The target is the FAD assembly factor SdhE from Abyssibacter.

Target sequence: MSEARMPRGRLKWLCRRGMKEHDVLFERFLALEYDQLPEAGQDAFIRLAEMDDPEVNAIFLGRMPAPDEQIRAIVDRMVQLRG

Starting nanobody binder, numbered sequentially along the chain: QVQLQESGGGLVQAGGSLRLSCAASGGISGILLIGWFRQAPGKEREFVAASDWSIVETYYADSVRGRFTISRDNAKNTVYLEMNSLKPEDTAVYYCAARSVVLTYSGLPEMKDFWGQGTQVTVSS

Co-folded model of the target and the binder:
Amino acid sequence: MSEARMPRGRLKWLCRRGMKEHDVLFERFLALEYDQLPEAGQDAFIRLAEMDDPEVNAIFLGRMPAPDEQIRAIVDRMVQLRG
Amino acid sequence: QVQLQESGGGLVQAGGSLRLSCAASGGISGILLIGWFRQAPGKEREFVAASDWSIVETYYADSVRGRFTISRDNAKNTVYLEMNSLKPEDTAVYYCAARSVVLTYSGLPEMKDFWGQGTQVTVSS
């Protein structure tokens, strides 16, 4: 009775990023916290992973707001896990 | 611009083996991942296997782990998918894919996926 949201291999593919700092943020969060998220949180992480690096960079730097509160929370947590 | 060319598909009986090849050219210095996806009729394209170009890591979908092996020949810029113990459910068009860094006009990096044309694999029972 499991629901396939996005297979782990495809998600790992999306999480490989062109900027090294993003690469670390996505990989660490995927490894440590993604599986523990409720459905809405997993969907938000996927939506973030599907965004292009320039947009993601602007969000992480605070130069553009996250598209919604779920993505904002994910981004904040990703930054916390970095260090 | 990354270009990918697949070969090696065909018809094989269940339990058999095939080896797919994917030759990469054009812009290959930006490739971070190269791998394989497949699409069966009426289904979404699904991940099969990938080779990380920079850290020498390979990873697989659960459905193929232990049966398929991805490898590469750096001298030829070619990635292989060795498929063993094939099952009818492995029947699909197999696509080579590369995930590559492309610099935008502003100089910021952007990830872009490049796809081959696909090669048919048919596994009969």

Every structure and outcome here is a computed prediction, and none has been measured in a laboratory.

## Design 1: R99→E

The binder's R99, in CDR3, hydrogen-bonds to the target's backbone at W13, L14 and R16 and lies near the target's positive R17. What does R99→E do to binding?

Predicted binding becomes much weaker, with no reliable pose, so R99 stays. Glutamate might suit R17, but it cannot donate hydrogen bonds to backbone carbonyls, which probably matters more.

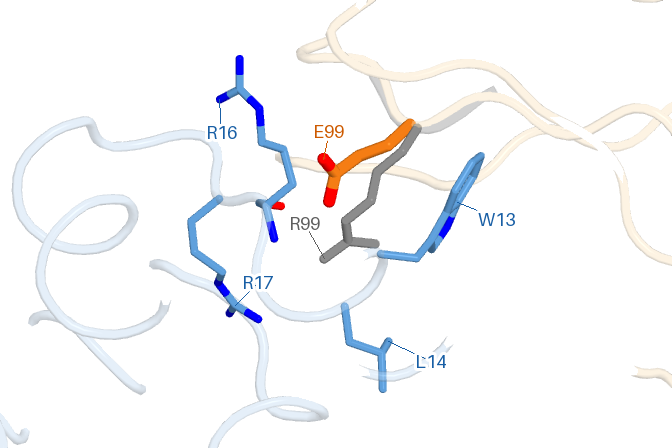
R99→E laid onto the earlier pose near target W13, L14, R16 and R17, with the old side chain gray, the new one orange and target residues blue. Each close-up shows one of several predicted models, with close polar atoms joined by dashes; some don't hold up in repeat predictions, and the text doesn't count them.

## Design 2: L33→M

The binder's L33, in CDR1, rests against the target's W13 and R16. Is L33→M worth making?

Probably not: binding is predicted to fall, and the edit is dropped. Methionine touches the same residues, but the salt bridge from binder E57 to target K12 disappears, as does the contact of binder L108 with target P54. The longer side chain may shift the fit.

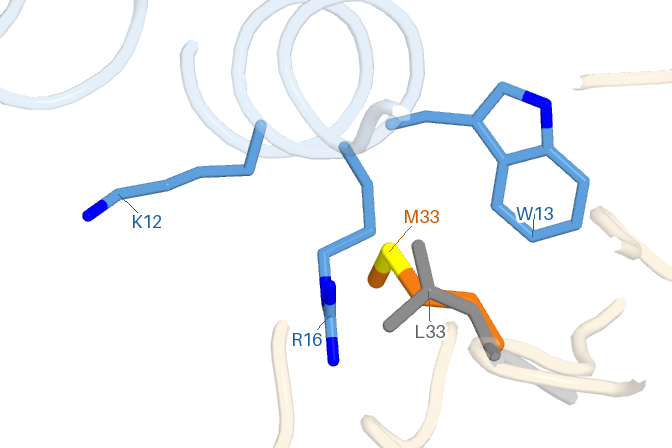
L33→M with target K12, W13 and R16.

## Design 3: I55→R + Y105→P

Neither the binder's I55, in CDR2, nor its Y105, in CDR3, touches the target steadily. How does I55→R + Y105→P fare against the starting design?

It fares better in the prediction and becomes the best design so far. R55 forms salt bridges with the target's D23 and E27, despite lying against the target's positive R16, and binder Y59 gains a hydrogen bond to the backbone of target W13. P105 makes no steady contact. Reaching the acidic patch is a plausible reason, though neither edit is tested alone.

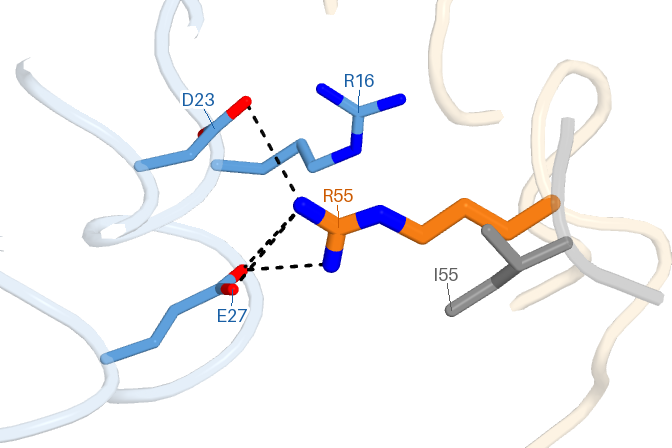
I55→R with target R16, D23 and E27.

## Design 4: E57→D + A97→Y

The binder's E57, in CDR2, forms a salt bridge with target K12, while its A97, in CDR3, touches target W13. Is E57→D + A97→Y good or bad for binding?

Very bad, by the prediction: no convincing complex forms, and both edits are discarded. Aspartate may fall short of K12, or tyrosine may crowd W13.

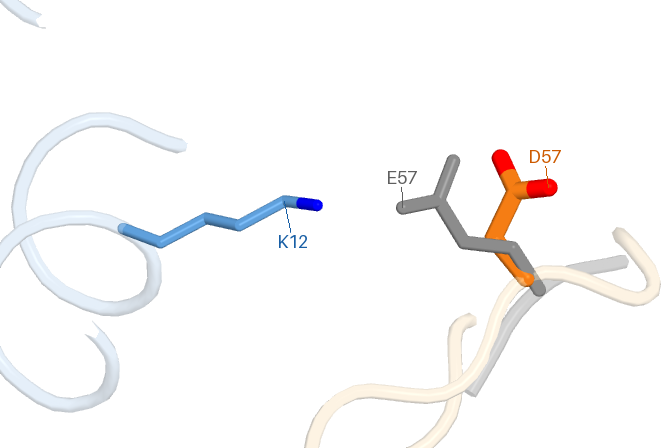
E57→D laid onto the earlier pose near target K12.

## Design 5: D113→I

The binder's D113, in CDR3, hydrogen-bonds to target W13. What consequence does D113→I have?

Predicted binding becomes far weaker than in the best design so far, and the pose is uncertain, so D113 stays. Isoleucine cannot accept a hydrogen bond from the tryptophan's ring NH, which likely explains the loss.

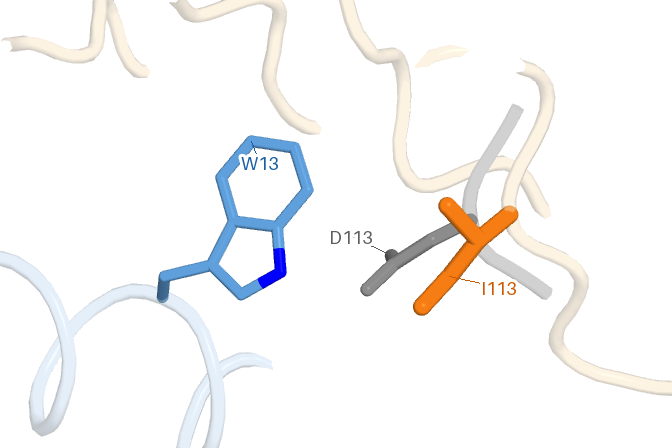
D113→I with target W13.

## Design 6: L33→I + D113→E

The binder's L33 lies against target W13 and R16, and its D113 hydrogen-bonds to that same W13. Is L33→I + D113→E worthwhile?

Probably not, since binding is expected to drop, and neither edit is kept. Both new residues preserve those contacts, but binder E57 loses its salt bridge to target K12 and binder Y59 its hydrogen bond to target W13. Changes in branching or length may disturb the neighbors.

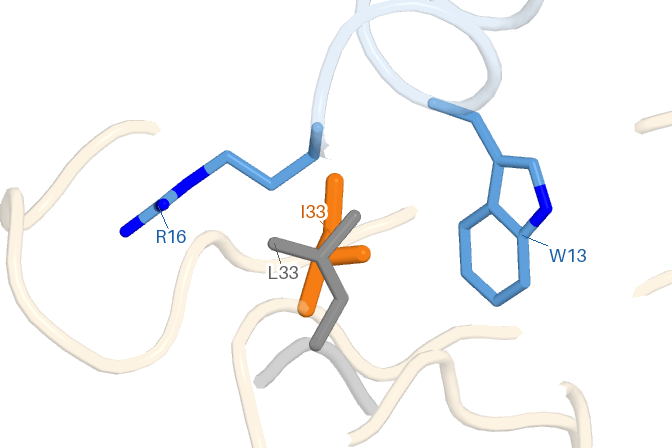
L33→I with target W13 and R16.

## Design 7: D52→N + D113→E

The binder's D52, in CDR2, forms a salt bridge with target R16, and its D113 bonds to target W13. How does D52→N + D113→E compare with the best design so far?

It is predicted to fare worse and is set aside. E113 still bonds to W13, but neutral N52 offers R16 only a hydrogen bond. Binder S54 loses its bond to R16 and binder R55 its bridge to target D23, although the backbone of binder M111 gains a bond to target D53. Losing the charge may hurt, but E113 could also be responsible.

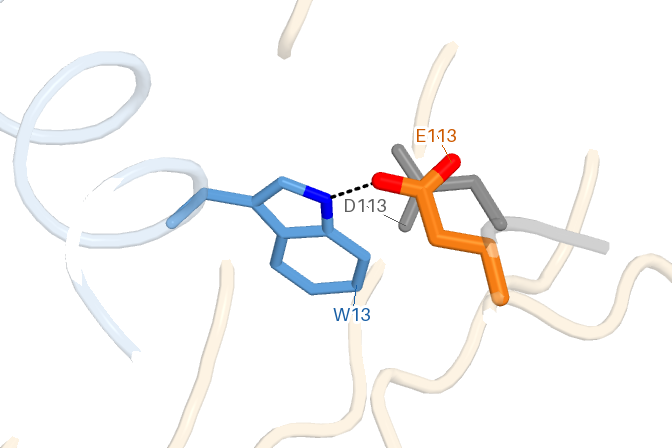
D113→E with target W13.

## Design 8: G35→I + Y59→W + R99→T

In the binder, G35 in CDR1 grazes target W13, Y59 in CDR2 touches target G9 and K12 and bonds to W13, and R99 grips the target's backbone. Is G35→I + Y59→W + R99→T good or bad?

Very bad for predicted binding, with no dependable pose, so nothing carries forward. Threonine is probably too short to replace arginine's bonds, and the other two edits add bulk where space may be tight.

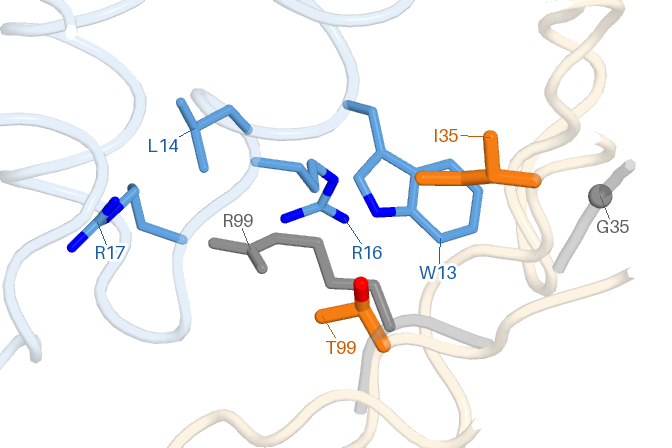
R99→T and G35→I laid onto the earlier pose near target W13, L14, R16 and R17.

## Design 9: R55→N + R99→Q

The binder's R55 pairs with target D23 and E27, and its R99 bonds to the backbone of target W13, L14 and R16. What does R55→N + R99→Q do to binding?

Modelled binding becomes much weaker and no pose is well supported, so both arginines stay. Amides can donate hydrogen bonds, but these are shorter and uncharged, and probably cannot sustain the same network.

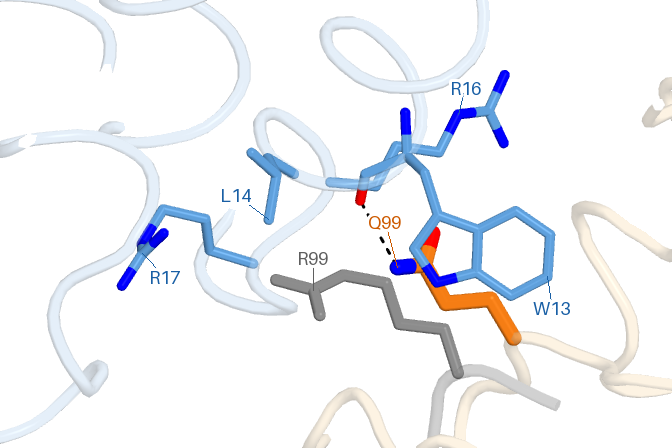
R99→Q with target W13, L14, R16 and R17.

## Design 10: D52→W + S54→A + Y59→F

In CDR2, the binder's D52 and S54 both bond to target R16, while its Y59 meets target G9, K12 and W13. Is D52→W + S54→A + Y59→F worth making?

Probably not: a steep fall in binding is predicted, the binder has no clear placement, and the edits are dropped. Together they remove a carboxylate and two hydroxyls, and the large tryptophan may also fit poorly.

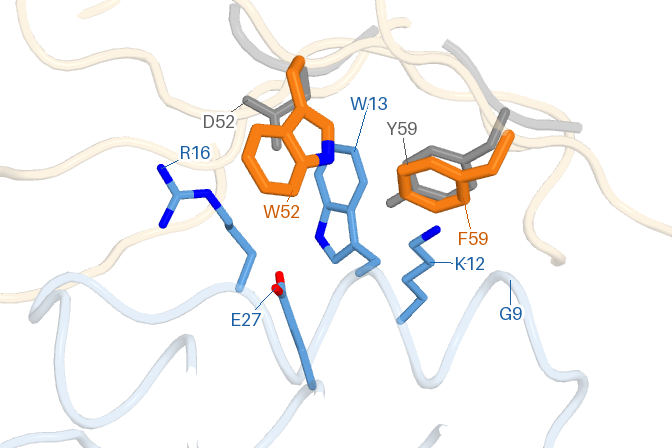
Y59→F and D52→W with target G9, K12, W13, R16 and E27.

## Design 11: Y59→A + V101→Y + L108→S

The binder's Y59 covers target G9 and K12 and bonds to W13. In CDR3, its V101 touches target G18 and its L108 touches target P54. How does Y59→A + V101→Y + L108→S fare?

It fares far worse in the prediction, yields no trustworthy pose, and is abandoned. Two edits strip away nonpolar surface and the third adds a large ring, so lost contact and crowding are both possible causes.

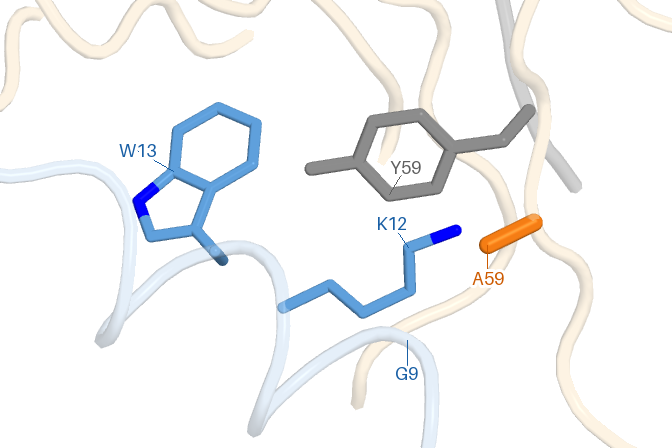
Y59→A with target G9, K12 and W13.

## Design 12: Y59→D + R99→F + D113→F

The binder's Y59, R99 and D113 all hydrogen-bond to target W13. Is Y59→D + R99→F + D113→F good or bad for binding?

Very bad, as computed: the complex is unresolved, and the best design so far stands. Phenylalanine side chains cannot replace those bonds, and aspartate lacks tyrosine's ring. The result fits the earlier losses from single edits at binder positions 99 and 113.

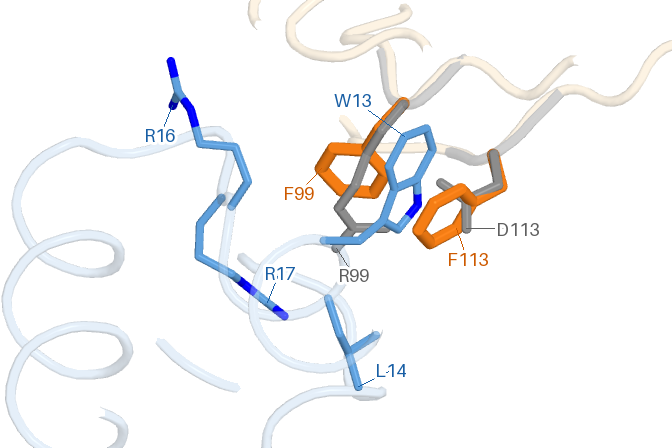
R99→F and D113→F laid onto the earlier pose near target W13, L14, R16 and R17.

## Design 13: S54→D

The binder's S54 hydrogen-bonds to target R16. What consequence does S54→D have?

Predicted binding becomes weaker, so serine stays. Aspartate does form a salt bridge with R16, but binder R55, E57 and Y59 lose their contacts with target D23, K12 and G9, respectively. A second acid close to binder D52 may unsettle CDR2.

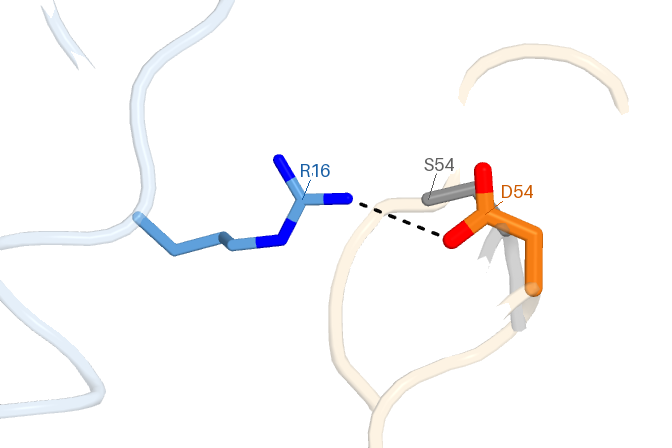
S54→D with target R16.

## Design 14: D52→F + S54→P + Y59→F

The binder's D52 and S54 hold target R16, and its Y59 touches target G9 and K12 and bonds to W13. Is D52→F + S54→P + Y59→F worthwhile?

Probably not, as binding is expected to fall, and these edits are left behind. F52 lies against target K12 and R16, and F59 still covers G9 and K12, but the new proline makes no steady contact. The polar bonds at all three positions vanish, as does the bridge from binder R55 to target D23. Nonpolar contact apparently does not make up for them.

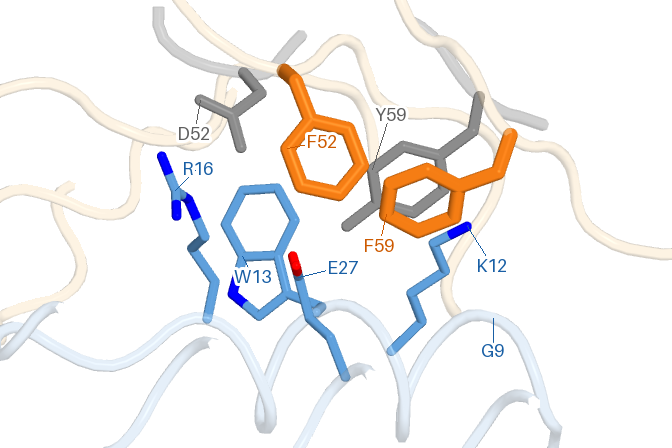
Y59→F and D52→F with target G9, K12, W13, R16 and E27.

## Design 15: M111→A

The binder's M111, in CDR3, lies against the target's loop residues R17 and G18. How does M111→A compare with the best design so far?

It is predicted to fare far better and takes over as the best design so far. A111 still touches R17, and its backbone hydrogen-bonds to target D53, while binder E110 gains contact with target D53 and P54. The smaller side chain probably lets CDR3 settle closer. The backbone bond also appeared in design 7, so it is unlikely to be the whole explanation.

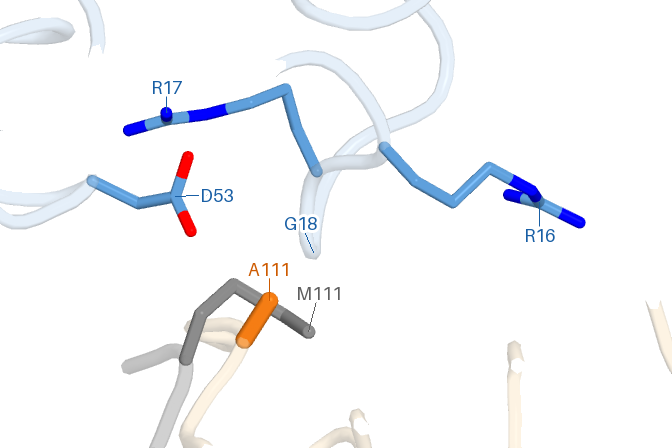
M111→A with target R16, R17, G18 and D53.

## Design 16: L32→K + L33→M + L108→M

In CDR1, the binder's L32 touches target R16 and its L33 touches W13 and R16, while its L108 now meets target M19 and P54. Is L32→K + L33→M + L108→M good or bad?

Good: predicted binding improves, and all three edits are kept. M108 extends its contact to target D53 and N57, and binder V101 touches target G18. M33 keeps its partners, and K32 lies against R16 despite their like charges. Binder S54, R55 and E57 lose their bonds to target R16, D23 and K12, respectively. Broader contact at M108 may outweigh these losses, but no edit is isolated here, and L33→M alone did worse in design 2.

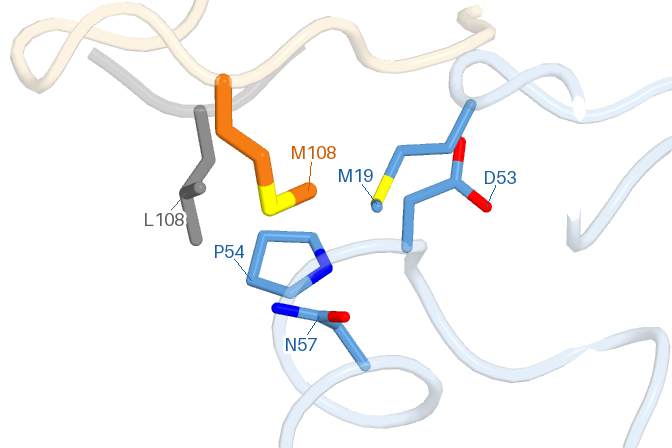
L108→M with target M19, D53, P54 and N57.

## What the predictions favor

Design 16 is the best overall, with a confidently modelled interface and predicted binding far better than the start. It carries L32→K + L33→M + I55→R + Y105→P + L108→M + M111→A.

Final sequence: QVQLQESGGGLVQAGGSLRLSCAASGGISGIKMIGWFRQAPGKEREFVAASDWSRVETYYADSVRGRFTISRDNAKNTVYLEMNSLKPEDTAVYYCAARSVVLTPSGMPEAKDFWGQGTQVTVSS

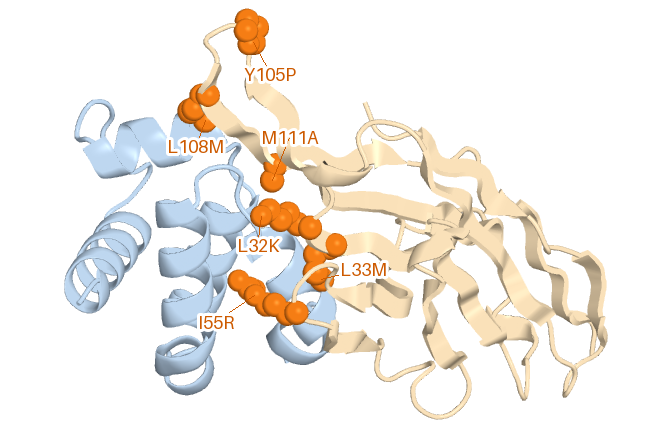
The whole final complex, with the target pale blue, the binder pale orange and side chains that differ from the start as orange spheres.

The interface centers on the target's W13 and R16. The predictions favor arginine at binder position 99 to bond to the backbone there, and aspartate at 113 to bond to W13. The binder's M33, F37, A50 and A97 give that tryptophan nonpolar surroundings, while its F47 and Y59 cover the adjoining helix around target G9. Every design that replaces R99 or Y59 does worse, although Y59 is never changed alone.

In CDR2, the predictions favor aspartate at 52 for target R16, serine at 54, and arginine at 55 to reach target E27. In CDR3 they favor a small residue at 111, the clearest single gain, and, less certainly, a long nonpolar one at 108 to span target M19 and the patch from D53 to N57.

They argue against nonpolar replacements for binder R99 or D113, an extra acid at binder position 54, and, more tentatively, added bulk beside target W13. They also caution against judging by charge alone, since binder R99, R55 and K32 all sit near target arginines in the best design.